The target is a flagellar basal body-associated FliL family protein from Gammaproteobacteria, possibly just one domain of it. Its site combines strands, a short loop and parts of helices, and the binder is a nanobody.

Target sequence: YVQVRIDIMVMSQQDLSVVEHHQPLIRDAVIELLSKQTEDTLKSLSGREDLRKTLVTTLNETLLPETGKTIIADLLFTKYLYQ

Starting nanobody: DVQLVESGGGLVQAGGSLRVSCAASGRTSSIYLMGWFRQAPGKEREFVAAILWRLGRTYYADSVKGRFTISRDSAKNTVYLQMNSLKPEDTAVYYCAASLRRSGLTLGDSPEYDYWGQGTQVTVSS

Folding the sequences together gives this model.
């Protein structure tokens, strides 16, 4: 069981509005990716960094059919609790 | 609160390199994000690069990726922009900017930045 809160960083307010519009799609993609992670990955600092990079790639791929472009510049974990 | 002073601008030939610096003073412990913007004559100010102060992660406009590098020296409270493979279209006044707010989710929007320097002129001749 892991609790994660994510801030998504974009380049412009226009891009932020697109992210906000697609929040259900983004949330589903985050949940799916997290469900595939091993306990060891979720508990390690290197695994957390790999997860962050993979999330950025995955979310941009998920949004590409809807937006026609790559809009997410980075992610910040603002809450990350493993239990 | 925070004062930003740019330096290192000048005249350089196309294909050349130049490094500009921005020294921060004042309440610098609260800096969250630092960036570079530029403004050419008759154009709107545009984003160039940014760095998350504590994490060191960097971000670039597409027009400068692979040519420009933003970096920091936290001991000197200074941010740098190394500009390589310069082109005449890089000619502009370069501005240093800083944000103290964690709400900086829009890296390339100038309203996200609370403090601005006076700018340093970079001129690239053909």
């Amino acid at each position: 069981y892991v609790q994660v809160r994510i801030d998504i960083m974009v380049m412009s307010q226009q891009d932020l509005s697109v992210v906000e519009h697609h929040q259900p799609l983004i949330r589903d993609a985050v949940i799916e990716l997290l469900s595939k992670q091993t306990e060891d990955t979720l508990k390690s600092l290197s695994g957390r960094e790999d997860l962050r990079k993979t999330l950025v790639t995955t979310l941009n791929e998920t949004l590409l059919p809807e937006t026609g472009k790559t809009i997410i510049a980075d992610l910040l974990f603002t809450k990350y609790l493993y239990q | 609160d925070v004062q930003l002073v740019e330096s290192g601008g000048g005249l350089v030939q196309a294909g050349g390199s130049l490094r500009v610096s921005c020294a921060a003073s004042g309440r610098t412990s609260s800096i969250y994000l630092m960036g570079w913007f530029r403004q050419a004559p008759g154009k709107e100010r545009e984003f160039v690069a940014a760095i998350l102060w504590r994490l060191g992660r960097t971000y670039y406009a597409d027009s400068v990726k692979g040519r420009f590098t933003i970096s920091r020296d936290s001991a000197k409270n200074t941010v740098y922009l190394q500009m390589n493979s310069l082109k005449p279209e890089d000619t502009a006044v370069y501005y240093c900017a800083a944000s103290l707010r964690r709400s900086g989710l829009t890296l390339g929007d100038s309203p996200e930045y609370d403090y601005w320097g006076q700018g340093t002129q970079v001129t690239v001749s053909s």

Every structure and outcome here is computed, and none has been measured. Numbering is sequential along each chain, not an antibody scheme.

Initially, the nanobody's CDR3 runs along target residues Asp7 to Gln13, hydrogen bonding backbone to backbone with Val10 and Met11. In CDR2, Arg57 and Tyr59 engage target Asp74. Substitutions are always in the nanobody, and each candidate is compared with the reference, the best design so far.

## Candidate 1

Ser103Arg, Thr106Val and Pro111Glu give a predicted gain over the start. Thr106 touches target Ser12 and Leu16, while valine also reaches Val10 and Gln13. Trading a hydroxyl for a methyl plausibly suits this partly hydrophobic patch. Positions 103 and 111 make no lasting contact before or after, although their contribution cannot be excluded. This becomes the reference.

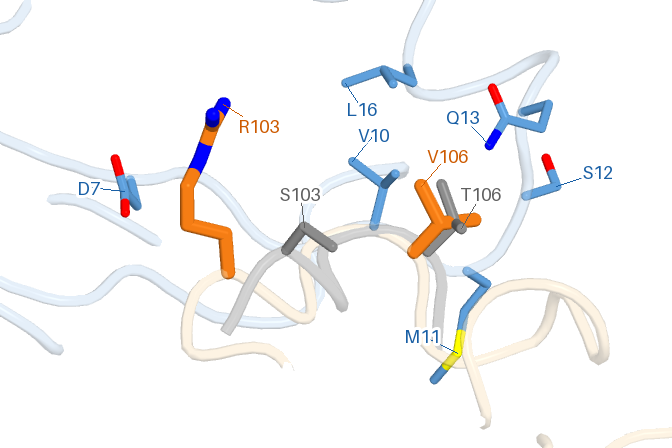
Thr106Val and Ser103Arg near target Asp7, Val10, Ser12 and Leu16, with old side chains gray, new ones orange and target residues blue. Each close-up shows one of several predicted models, with close polar atoms joined by dashes; the text counts only contacts that most of the models share.

## Candidate 2

With Leu105Tyr and Asp109Tyr, the modelled interaction gets much weaker. Tyr105 keeps leucine's contact with target Asp7 and its backbone bond to Val10. Tyr109 rests against target Gln13 but loses aspartate's hydrogen bond to it. Added bulk may matter, since these small contact changes hardly explain the drop. Neither substitution is kept.

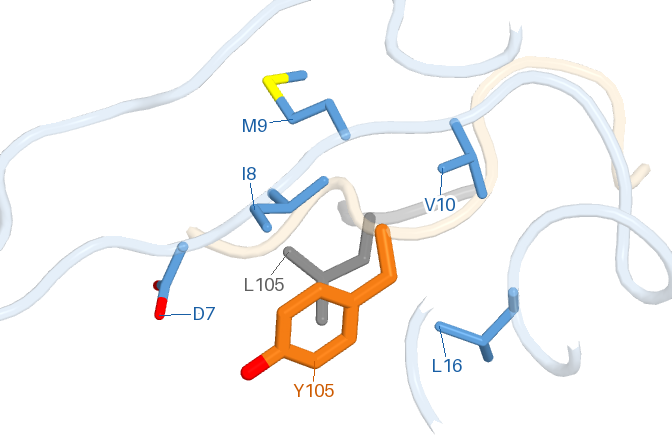
Leu105Tyr beside target Asp7, Met9 and Val10.

## Candidate 3

Tyr32Leu and Gly104Lys leave predicted binding about level. Position 32, in CDR1, loses its faint contact with target Leu76. Gly104 only grazes target Met9, whereas lysine reaches Leu16. Elsewhere, nanobody Arg102 gains a salt bridge to target Asp7, while Val106 and Asp109 release target Gln13. These shifts may cancel, and the reference stays.

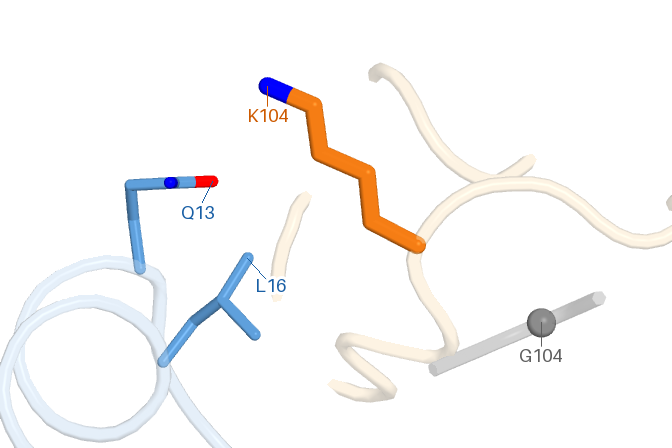
Gly104Lys near target Gln13 and Leu16, with the old binder laid onto the new pose.

## Candidate 4

Tyr32Phe with Leu100Arg is predicted to stabilize the complex. Tyrosine only brushes target Leu76, but phenylalanine settles against it, a sensible pairing of nonpolar side chains. Neither residue at 100 holds a target contact, so any effect there is probably indirect. Both substitutions enter the reference.

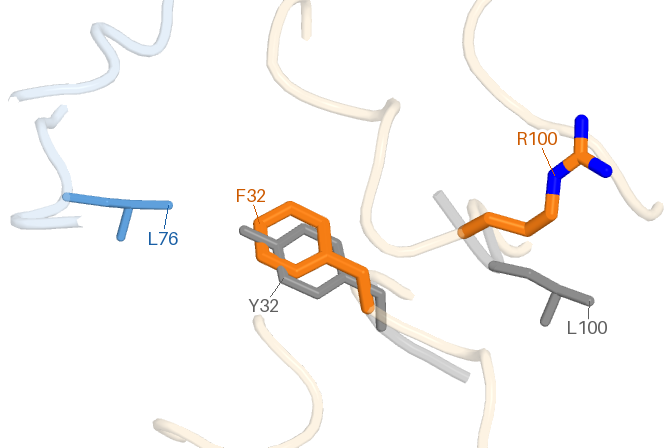
Tyr32Phe and Leu100Arg, shown with target Leu76.

## Candidate 5

Val106Thr and Asp114Glu score below the reference. Threonine retains target Ser12 and Leu16 but gives up Val10 and Gln13, reversing the change in candidate 1. Position 114 stays off the interface. Nanobody Phe32 also loses target Leu76, and new salt bridges from Arg57 and Arg102 apparently do not compensate. Both substitutions are dropped.

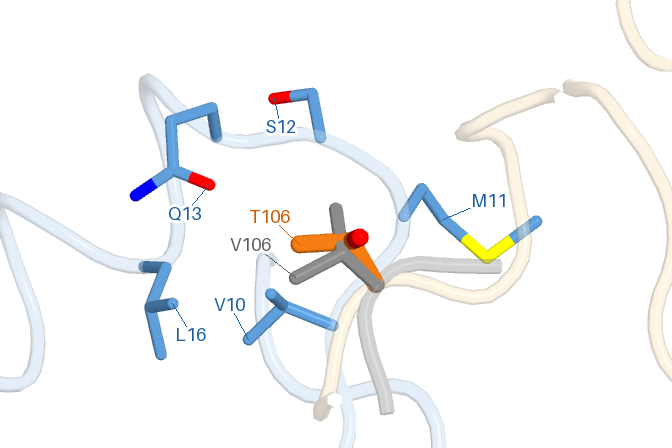
Val106Thr among target Val10, Ser12, Gln13 and Leu16.

## Candidate 6

Leu107Trp, Gly108Ile and Glu112Tyr bring a large predicted loss, and the model cannot place the nanobody reliably. In the unchanged reference, Leu107 lies against target Met9 and Met11, Gly108 bonds to the Met11 backbone, and Glu112 skims Gln13. Larger side chains may crowd this close backbone pairing.

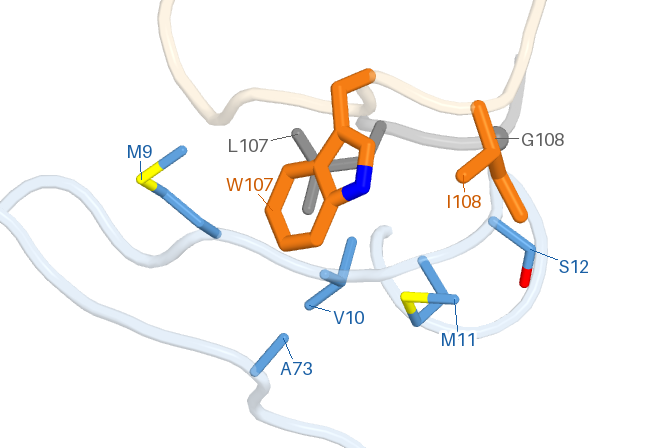
Leu107Trp and Gly108Ile with target Met9, Val10 and Met11.

## Candidate 7

The combination of Leu105Ile, Asp109Ser, Ser110Thr and Glu112Thr scores above the reference and replaces it. Ile105 keeps target Met9 and the backbone bond to Val10 but leaves Asp7, which nanobody Arg103 now contacts despite the nearby positive charge of target Arg5. Ser109 swaps the hydrogen bond to target Gln13 for a light touch on Met11, and neither new threonine engages the target. Nanobody Arg57 gains a salt bridge to target Glu49. Isoleucine's preference for extended backbones may help, but no substitution is isolated.

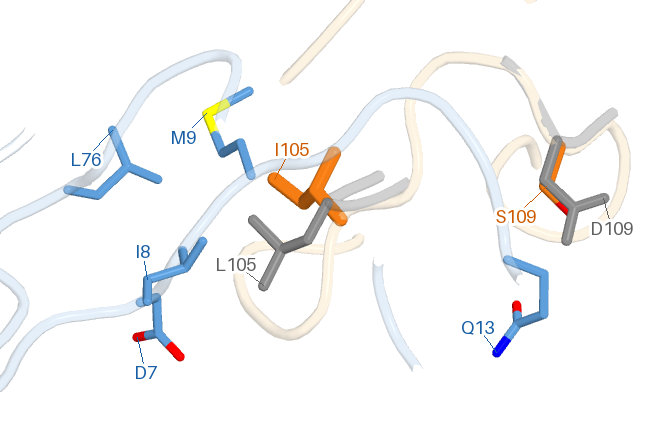
Leu105Ile and Asp109Ser near target Asp7, Met9 and Gln13.

## Candidate 8

Arg57Glu, Arg103Lys and Ile105Tyr make the nanobody far less likely to bind, by the model. Arg57 forms salt bridges with target Glu49 and Asp74 and a hydrogen bond to the Leu75 backbone. Glutamate pairs with target Arg52 instead, but faces both acids, so repulsion is a likely cost. Lys103 loses arginine's salt bridge to target Asp7, while Tyr105 keeps isoleucine's contacts. Nothing carries forward.

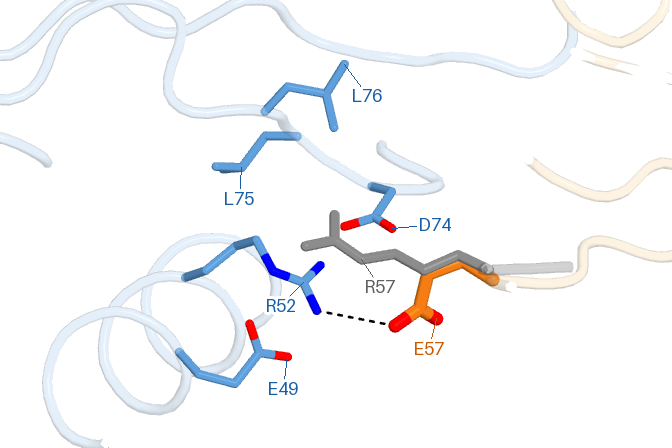
Arg57Glu among target Glu49, Arg52, Asp74 and Leu75.

## Candidate 9

Arg103Ser, Ile105Lys, Val106Pro and Leu107Val are predicted to destabilize the complex. Ser103 lets go of target Asp7, Lys105 loses Met9 and the backbone bond to Val10, and the shorter Val107 no longer reaches Met9. Pro106 adds target Met11 and Gln13, which seemingly cannot offset the lost hydrophobic cover on Met9. The reference stands.

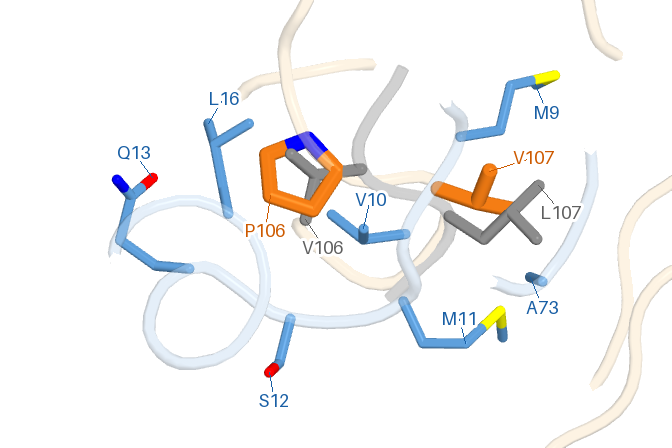
Val106Pro and Leu107Val along target Met9 to Gln13 and Leu16.

## Candidate 10

After Val106Trp and Gly108Val, predicted binding falls sharply and no dependable arrangement emerges. Val106 fits among target Val10, Ser12 and Leu16, where tryptophan may be too large. As in candidate 6, a branched residue also replaces the glycine bonded to target Met11. Both substitutions are set aside.

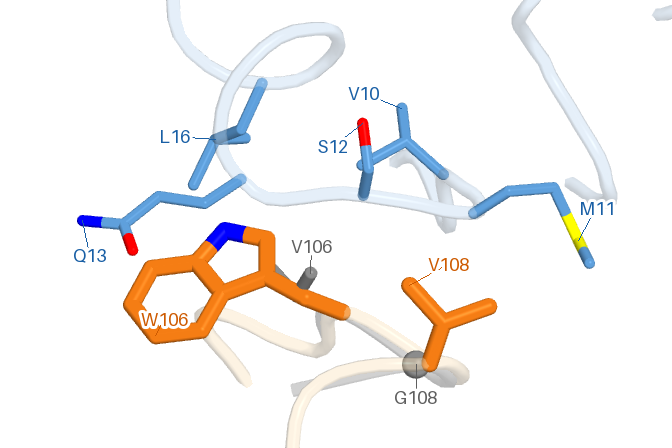
Val106Trp and Gly108Val near target Val10, Met11, Ser12 and Leu16.

## Candidate 11

Leu55Tyr, Arg57Phe, Gly104Leu and Leu107Gln score far below the reference, with the binding position uncertain. Leu55 and Gly104 only graze target Leu76 and Asp7, respectively, so the other changes are likelier causes. Phenylalanine cannot make Arg57's salt bridges, and glutamine puts a polar group where leucine meets target Met9 and Met11. None is adopted.

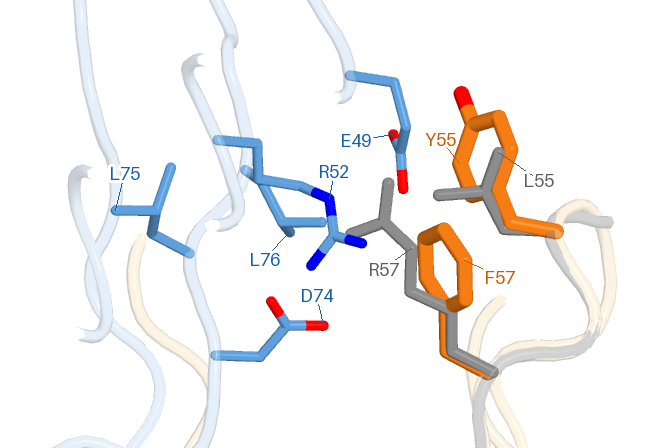
Arg57Phe and Leu55Tyr near target Glu49, Asp74 and Leu76, with the variant laid onto the earlier design's pose.

## Candidate 12

Tyr59Phe, Ile105Tyr and Ser109Asn weaken the modelled interaction greatly. Without the hydroxyl, position 59 still touches target Asp74 but loses its hydrogen bond, and it trades Met9 for Ala73. Nanobody Arg57 also loses target Glu49 and Leu75, suggesting that these CDR2 residues work together. Tyr105 again preserves isoleucine's contacts, and Asn109 remains peripheral. The reference holds.

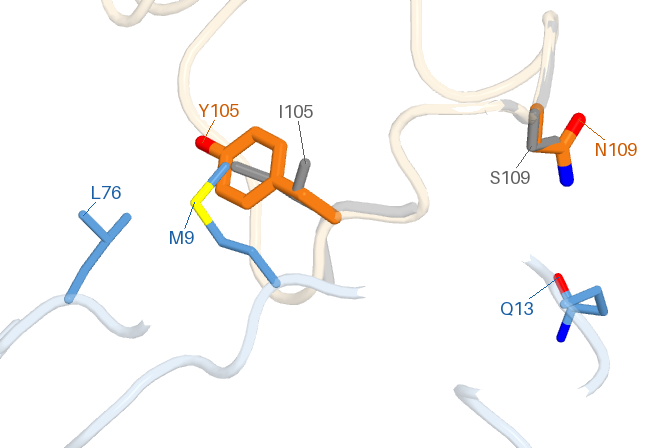
Ile105Tyr and Ser109Asn with target Met9, Gln13 and Leu76.

## Candidate 13

For Leu52Phe with Tyr59Ile, the result is a large predicted loss. Nanobody Phe52 meets target Met9 more firmly than leucine does, but Leu107 loses that same contact, perhaps through competition for space. Ile59 only brushes target Ala73 and Asp74, without tyrosine's hydrogen bond, and Arg57 again loses target Glu49. The pair is discarded.

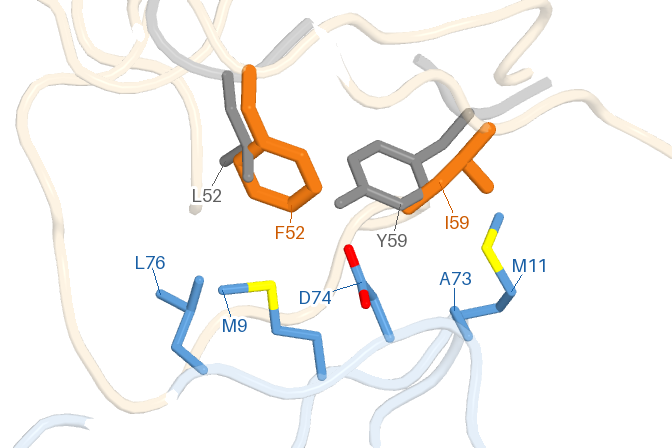
Tyr59Ile and Leu52Phe near target Met9, Ala73 and Asp74.

## Candidate 14

Phe32Gly, Ile105Met, Val106Ile and Leu107Tyr make binding less likely, by the model. Glycine gives up target Leu76, and Ile106 exchanges Val10 for Gln13. Met105 keeps isoleucine's contacts, while Tyr107 holds target Met9 and Met11 and extends to Ala73. An aromatic ring can therefore be modelled at 107, but its wider reach does not rescue this combination, and the reference remains.

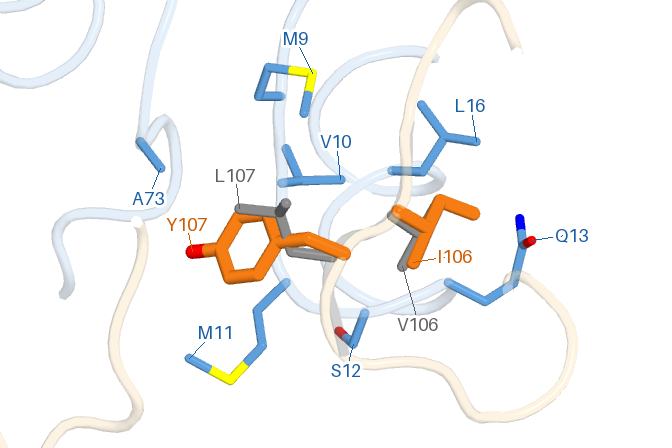
Val106Ile and Leu107Tyr with target Met9, Val10, Met11, Leu16 and Ala73.

## Candidate 15

Leu55Val, Arg103Ala, Val106Asn and Leu107Trp are predicted to destabilize the complex severely, leaving no trustworthy placement. Leu55 has little contact to lose, but alanine cannot pair with target Asp7, asparagine is polar beside Val10 and Leu16, and tryptophan may crowd Met9 and Met11. All are rejected.

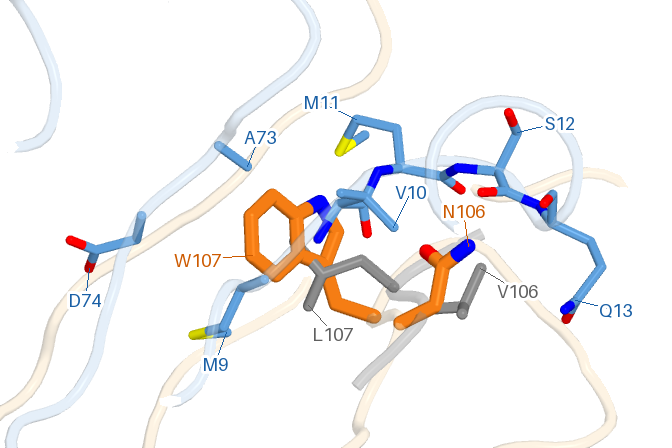
Val106Asn and Leu107Trp near target Met9, Val10 and Met11, with the variant laid onto the earlier design's pose.

## Candidate 16

With Leu52Phe, Arg103Ser, Ile105Leu and Val106Thr, the design scores far below the reference and cannot be positioned with confidence. Leu105 and Thr106 both occur in the starting complex, so neither rules out this binding mode. The ring near target Met9 and the missing charge opposite Asp7 may add to the cost of reverting them. The reference is retained.

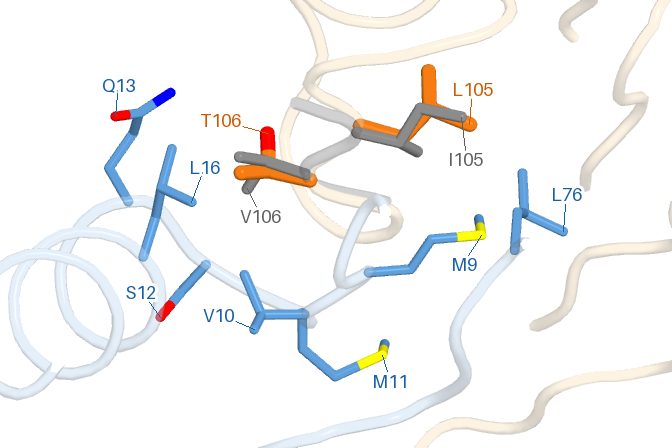
Val106Thr and Ile105Leu near target Met9, Val10, Ser12 and Leu16.

## Candidate 17

Leu52Phe, Arg57Asn, Arg103Pro and Val106Phe produce a steep predicted loss, with the interface unresolved. The arginines that pair with target Glu49, Asp74 and Asp7 are gone, and rings replace smaller side chains near Met9 and Leu16. Lost charge and crowding are both plausible, and the reference is unchanged.

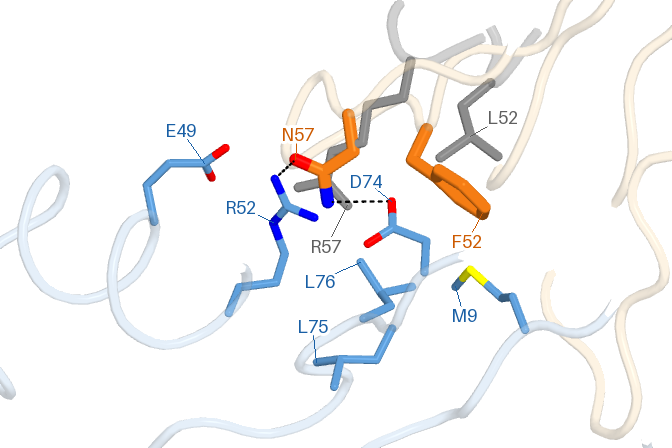
Arg57Asn and Leu52Phe near target Met9, Glu49, Arg52 and Asp74.

## What the target wants

The best design is candidate 7, which includes the substitutions from candidates 1 and 4. Its predicted binding is far better than the start's, and its interface is modelled confidently.

Final nanobody: DVQLVESGGGLVQAGGSLRVSCAASGRTSSIFLMGWFRQAPGKEREFVAAILWRLGRTYYADSVKGRFTISRDSAKNTVYLQMNSLKPEDTAVYYCAASRRRRGIVLGSTETYDYWGQGTQVTVSS

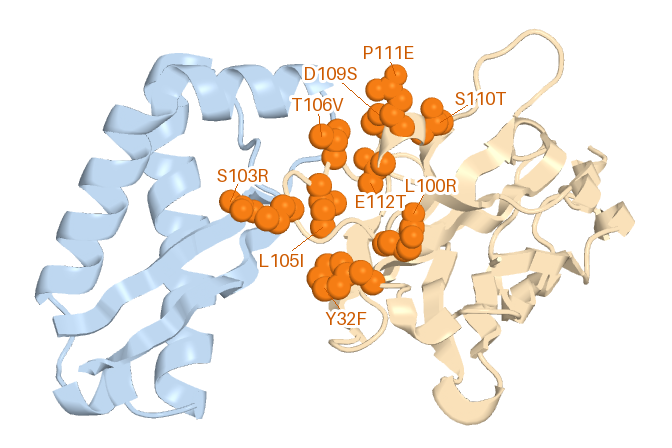
The final complex, with the target pale blue, the binder pale orange and side chains that differ from the start as orange spheres.

The predictions favor a CDR3 that pairs backbones with target Val10 and Met11 and carries modest hydrophobic side chains. That means Ile105 against target Met9, Val106 against Val10 and Leu16, and Leu107 against Met9 and Met11, followed by glycine at 108. Nanobody Phe32 and framework Phe47 add nonpolar contacts with target Leu76 and Met11, respectively.

For the acidic residues, the model prefers nanobody Arg57 between target Glu49 and Asp74, the Tyr59 hydroxyl on Asp74, and Arg103 opposite Asp7, even with target arginines nearby.

The changes to avoid are replacing Arg57, Tyr59 or Gly108, and introducing phenylalanine at nanobody position 52, tyrosine at 105, large rings at 106 or tryptophan at 107. Each appears only in candidates with large predicted losses, though always alongside other substitutions, so its individual cost remains an inference.